# Designing a minibinder against shikimate kinase

The target is shikimate kinase from Alphaproteobacteria.

Target sequence: MIISLNGWPGVGKLTVGLELADILEGRLLDSHTLFNVAITLTDYRSSEYYDVARRVRDIAFEYVLRLAPSVPVILTNVIATGGPSGFAEEHWQAVCHLARDRKCHLYSATLDCEPDEQVRRMALPSRRAHKKLLSPTIMPELRRTRFLFDDGADYRNTFDNSGSDPHATAVEIASWVRVTLPL

Starting binder sequence: MRELIDFLVYVLVYRPDDPFFSEIIAELAAAYLRKEEGYSPEEIEEFKRELRERLNRALRRRR

The predicted pose of the binder on its target:
């Protein structure tokens, strides 16, 4: 199986993903791993940045295909509408193609948490910036005008990670994946 | 403008979340500056340029 943990920054994708990989005896390949070479060696969001990111993704996905088919692979993503580059859509199609090439099911687990908790977890640097940007305008506008998507996944669900226990959330996801296994 | 850029640099560099989010939040911040602060198209382009330059510097130093 391939599991995509999708969600806005601050909802706990990495911590839940680590716990989930342990529970399922799988491999976590988080999105930051795919972009570190591009971040280091190119100008942020340049055409070269995206080209390097695609090349690293191609290599990483080739090695996912080399894992035994029974090994769960867990990805973390922010697959959402409204990015002018179109890279989120392209990346999601690459994930869908990976699952087809691997001949396994693609699960999309969308993580969410209470908006106030999400803001707190983002560890904002100043009270002025927080008040101007997150509380009254930009974060509510993000949630109103941009949409996470996972069309093309075989199984889709949403999980609340507002609590302080990412292990409990990972157990819920593991239970969901296990009950949806094909007969 | 500078406080907004400092905030965005902090969020995007210190929170190693998916870089897809950076372009979404930059567009929302630009829309805010245009609508609520009356920024011209030229001022919006300066904001985007300064944000990119600051992000490049901060991301490379974070190593």
């Amino acid at each position: 199986m391939i599991i995509s943990l999708n969600g806005w920054p601050g909802v706990g994708k990495l911590t839940v993903g680590l716990e989930l990989a342990d529970i399922l005896e799988g491999r976590l390949l988080d999105s930051h791993t795919l972009f570190n070479v591009a971040i280091t060696l190119t100008d942020y969001r340049s055409s070269e940045y995206y080209d390097v990111a695609r090349r690293v993704r191609d290599i990483a996905f080739e090695y996912v295909l080399r894992l035994a088919p029974s090994v769960p692979v867990i990805l973390t993503n922010v697959i959402a509408t409204g990015g002018p580059s179109g890279f989120a859509e392209e990346h999601w199609q690459a994930v869908c193609h990976l699952a087809r090439d691997r001949k396994c099911h693609l699960y999309s687990a969308t993580l969410d948490c209470e908006p106030d908790e999400q803001v707190r977890r983002m560890a904002l640097p100043s009270r002025r910036a927080h008040k101007k940007l997150l509380s009254p305008t930009i974060m509510p506008e993000l949630r109103r005008t941009r949409f996470l998507f996972d069309d093309g996944a075989d199984y889709r669900n949403t999980f609340d990670n507002s609590g302080s226990d990412p292990h409990a959330t990972a157990v819920e996801i593991a239970s969901w994946v296990r009950v949806t296994l094909p007969l | 403008m500078r406080e907004l850029i400092d905030f965005l640099v902090y969020v995007l560099v210190y929170r190693p979340d998916d870089p897809f989010f950076s372009e979404i939040i930059a567009e929302l911040a630009a829309a805010y500056l245009r609508k609520e602060e009356g920024y011209s198209p030229e001022e919006i382009e300066e904001f985007k340029r300064e944000l990119r330059e600051r992000l490049n510097r901060a991301l490379r130093r974070r190593r």

All structures here, and all verdicts on whether a mutation strengthens, weakens or preserves binding, are computed rather than measured.

Round 1. We begin with P16F+L59Y. The binder's loop residue P16 rests on target H32, and L59, in its third helix, on target I39 and Y44. The predicted call is enhanced binding, so the pair enters the working design. F16 reaches target P9, G10, R121 and M122, while Y59 keeps the leucine's partners. The ring at 16 may fill space that proline cannot, though neither mutation is tested alone.

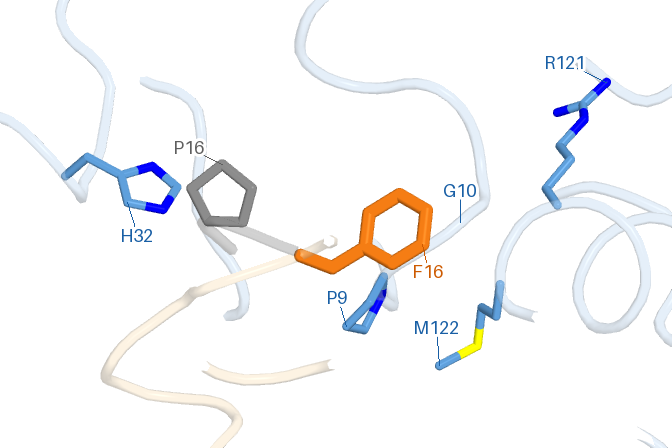
P16F among target P9, G10, H32, R121 and M122, with the old side chain gray, the new one orange and target residues blue. Only one of the repeated predictions is pictured each time, with dashes for its possible hydrogen bonds; the text goes by what most predictions agree on, which may be fewer bonds.

Round 2. K35R alters a second-helix lysine with no stable target contact. Against the working design, the variant ties on predicted affinity and is set aside. The arginine only grazes target E141, probably too little for one positive side chain to outdo another.

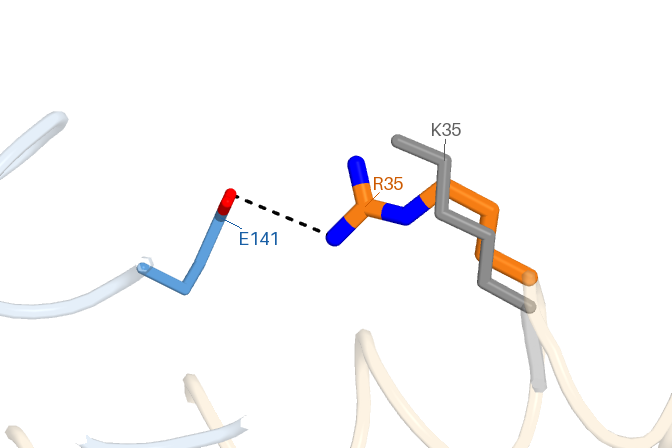
K35R with target E141.

Round 3. F20V replaces a second-helix ring that touches target S31, F35, V78, F87, A88 and H91. The predicted annotation is affinity-enhancing, and the mutation is kept. Valine retains only V78 and A88, but neighboring binder P19 now meets target Y49 and F87. The smaller side chain may let the helix seat more comfortably.

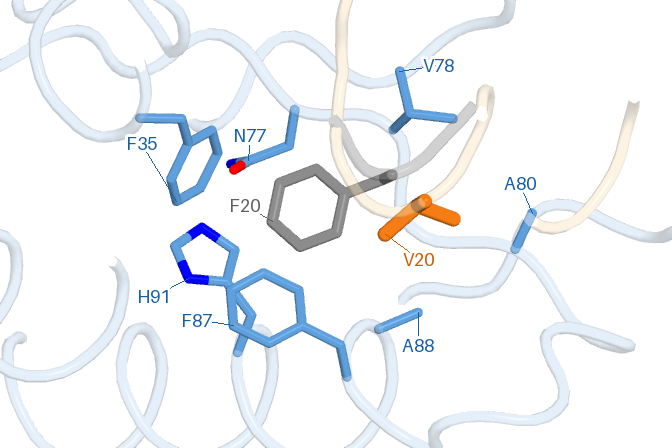
F20V with target F35, V78, F87, A88 and H91.

Round 4. P19A+E23Q changes the same helix. P19 lies against target F35, Y49 and F87, while E23 contacts target R45, G83 and P84 and hydrogen-bonds to S85. The pair is predicted to be a major setback and is dropped. No reliable binding pose emerges. Losing proline's rigidity or glutamate's charge could be responsible, but the two effects cannot be separated.

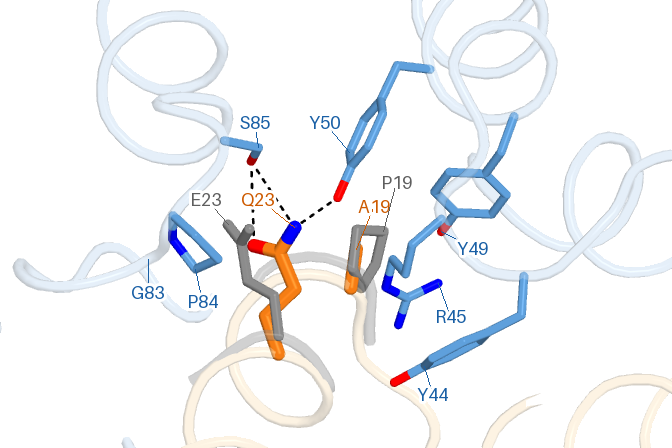
P19A+E23Q with target R45, Y49, G83, P84 and S85.

Round 5. In D18V+L55A, the binder's loop residue D18 starts out touching target V78, and third-helix L55 touches target Y44. From what the model says, the pair likely diminishes binding, so we discard it. V18 adds target F35 and A55 still reaches Y44, but binder S22 stops packing against that tyrosine. Alanine may cover Y44 too thinly, or the loop may prefer a polar aspartate.

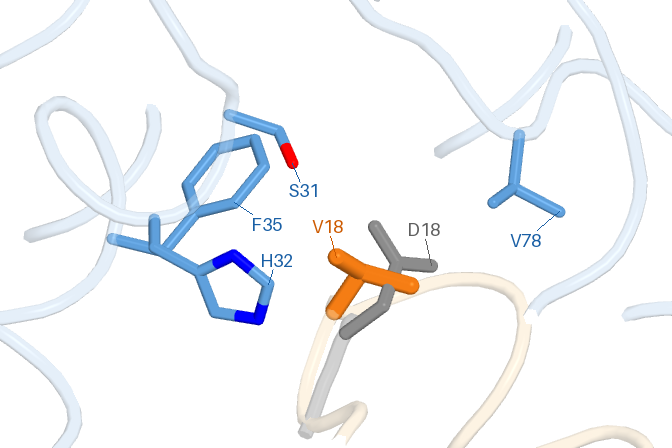
D18V with target S31, H32, F35 and V78.

Round 6. D18Y+E23W puts aromatic rings in place of the aspartate beside target V78 and the glutamate bonded to target S85. The predicted call is sharply reduced binding, and the working design stands. The model cannot place this binder with confidence. Both pairs that replace E23 end this way, which suggests it is an anchor, although each includes another mutation.

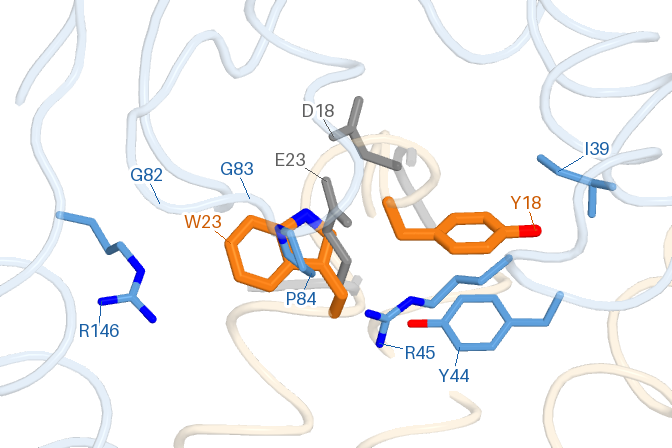
D18Y+E23W with target Y44, R45, G83, P84 and R146.

Round 7. I24Y changes a second-helix residue nestled against target W8, G82, G83 and R146. The variant loses heavily on predicted affinity and is rejected. Tyrosine keeps those partners, adds target L142 and hydrogen-bonds to the backbone of target A80. However, binder D18 shifts from target V78 toward P9 and K13, and binder P19 leaves target F87. The bulky ring seems to fit only by displacing other parts of the binder.

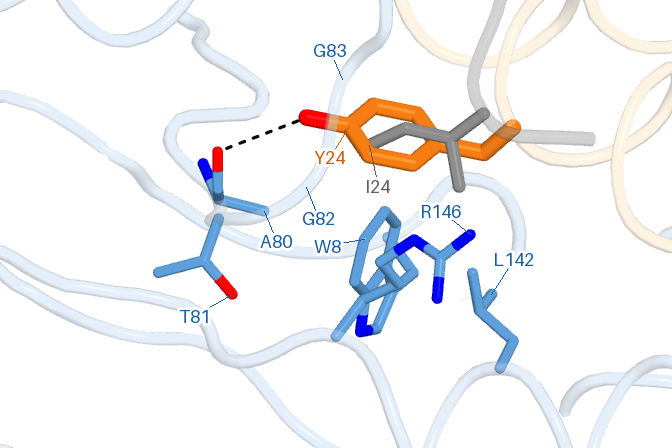
I24Y with target W8, A80, G82, G83, L142 and R146.

Round 8. L12M+P19W alters a first-helix leucine with no lasting target contact and the proline on target F35, Y49 and F87. The predicted annotation is affinity-reducing, so both are left behind. M12 stays clear of the target, while W19 keeps Y49 but trades F35 and F87 for I39 and Y50. Proline is well suited to the start of a helix, and its compact ring may fit this aromatic patch best, though an effect of L12M is not excluded.

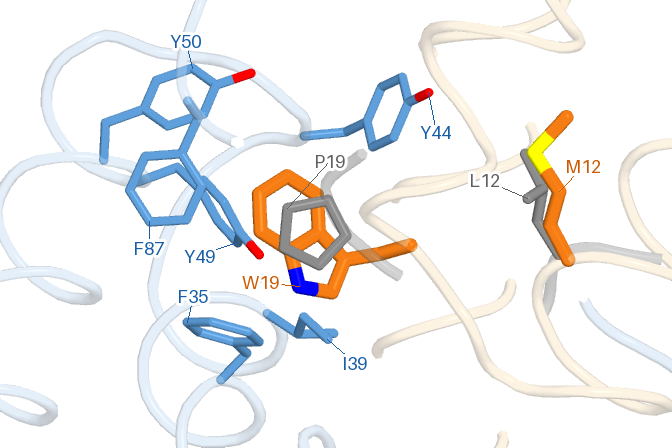
L12M+P19W with target F35, I39, Y49, Y50 and F87.

Round 9. L55Y returns to the binder leucine on target Y44. It is predicted to be a setback and is not kept. Y55 adds target I39, but binder R52 loses its hydrogen bond to the Y44 backbone. Together with round 5, this hints that a medium-sized hydrophobic side chain fits best here.

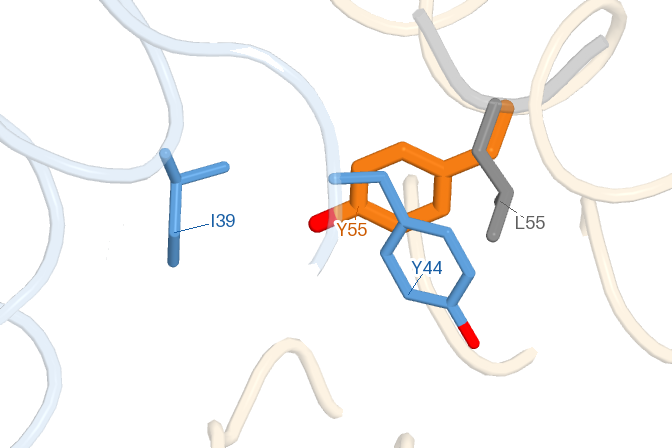
L55Y with target I39 and Y44.

Round 10. E37N removes a charge from a second-helix position that makes no consistent target contact. From what the model says, it likely has no effect on binding, and E37 stays. Asparagine finds no steady partner either, which probably explains the indifference.

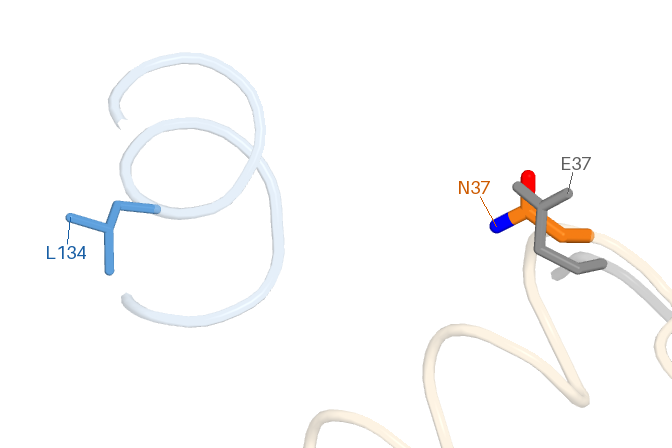
E37N with target L134.

Round 11. N56M replaces a third-helix asparagine that hydrogen-bonds to target D43 and the backbone of target Y44. The predicted call is reduced binding, so we keep N56. Methionine still touches D43, but both bonds disappear, and binder R52 also lets go of Y44. This target loop appears to need a polar partner, which a greasy side chain cannot supply.

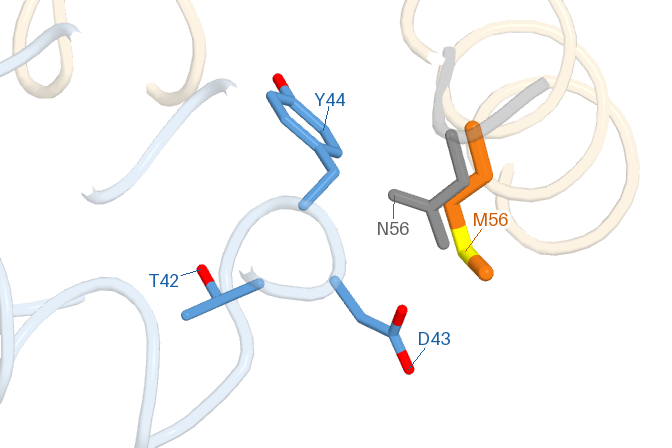
N56M with target T42, D43 and Y44.

Round 12. E3D+E37L shortens a first-helix glutamate lying against target K132 and revisits the unengaged binder E37. The variant ties with the working design on predicted affinity and is not adopted. D3 touches target A129 instead, and L37 has no regular contact. Both positions seem peripheral.

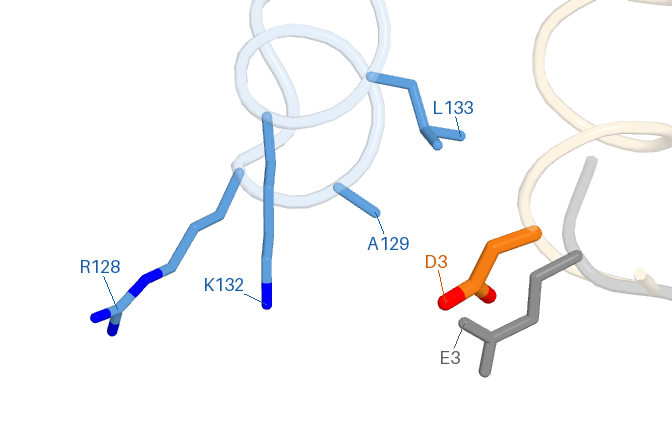
E3D with target R128, A129, K132 and L133.

Round 13. L28V trims a second-helix leucine that meets target L142 and R146. The predicted annotation is affinity-enhancing, and V28 joins the working design. Valine holds both partners and adds target E141, while binder L4 gains target I138 and binder I24 gains target A80. A shorter side chain plausibly lets the surfaces settle closer.

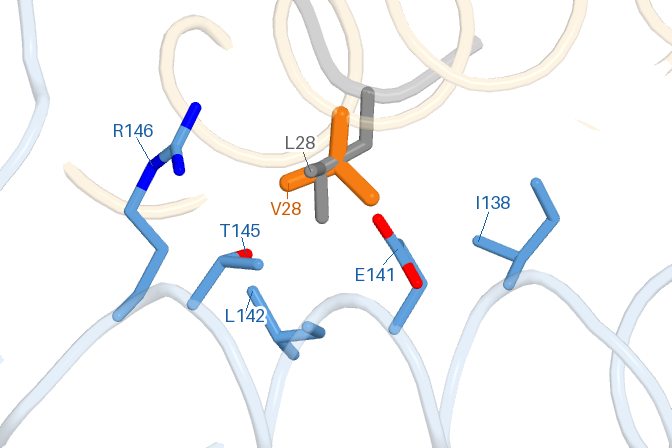
L28V with target I138, E141, L142, T145 and R146.

Round 14. In D17P+Y32L, the binder's loop residue D17 initially hydrogen-bonds to target H32 and touches target I39, while its second-helix Y32 leans on target T137 and I138. The pair is predicted to be an improvement and is carried forward. P17 merely brushes the aspartate's partners, L32 sits on target I138 and E141, and binder L4 and F7 rearrange their contacts. A stiffer loop or a neater fit at 32 may outweigh the lost bond, but the credit cannot be divided.

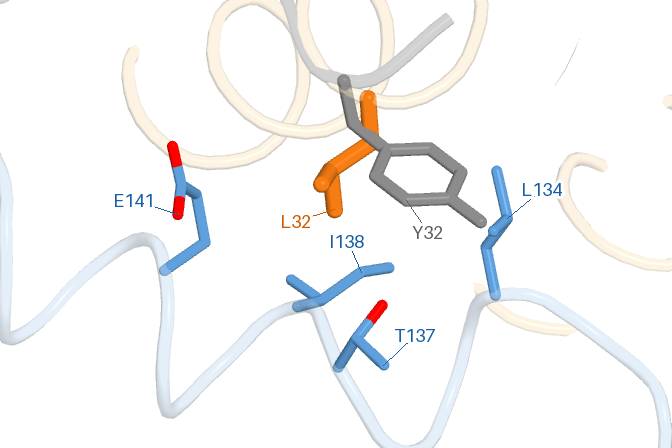
Y32L with target L134, T137, I138 and E141.

Round 15. V20F restores phenylalanine where the binder's valine touches target V78 and A88. From what the model says, it likely diminishes binding, so valine remains. The ring regains target F35, F87 and H91, but binder P19 loses target F87 and binder E27 loses its salt bridge to target R45. As in round 3, the larger residue seems to gain contacts at its neighbors' expense.

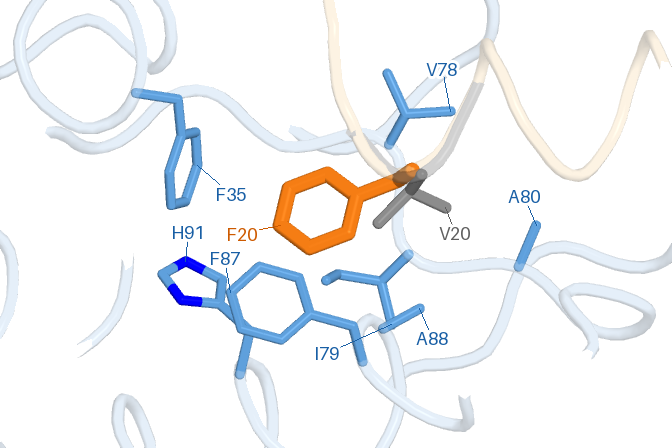
V20F with target F35, V78, F87, A88 and H91.

The best design overall comes from round 14 and carries P16F+D17P+F20V+L28V+Y32L+L59Y. Its modelled interface is confident, and it is predicted to bind far better than the starting design.

Final binder sequence: MRELIDFLVYVLVYRFPDPVFSEIIAEVAAALLRKEEGYSPEEIEEFKRELRERLNRAYRRRR

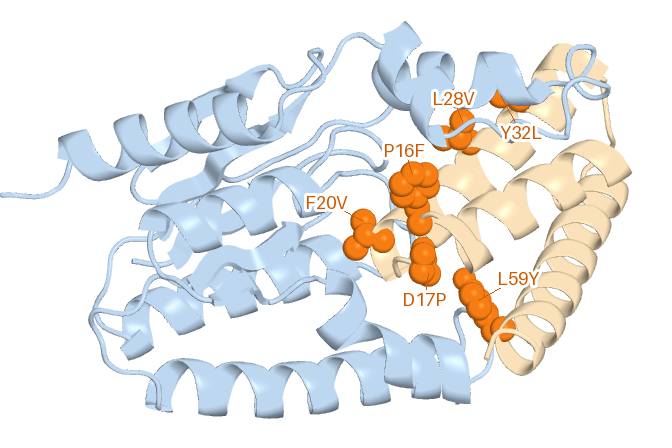
The final complex, with the target pale blue, the binder pale orange and side chains that differ from the start as orange spheres.

For this target, the predictions favor compact nonpolar side chains along the binder's second helix: proline at 19 against target F35, Y49 and F87, valine at 20 against V78 and A88, isoleucine at 24 against W8 and R146, and valine at 28 against L142. Binder F21, never varied, also packs on target W8 and P9. F16, P17, L32 and Y59 belong to the favored design, but their support comes only from paired mutations.

The predictions also favor keeping polar partners for the target's loops: binder E23 for the hydrogen bonds to S85, and binder N56 for D43 and the Y44 backbone, with binder L55 covering Y44. Binder positions 3, 35 and 37 appear tolerant of the changes tried. The modelled results argue against aromatic rings at 20, 24 and 55, against a nonpolar residue at 56 and, less directly, against replacing D18, P19 or E23. Above all, they warn against adding bulk just to touch more of the target.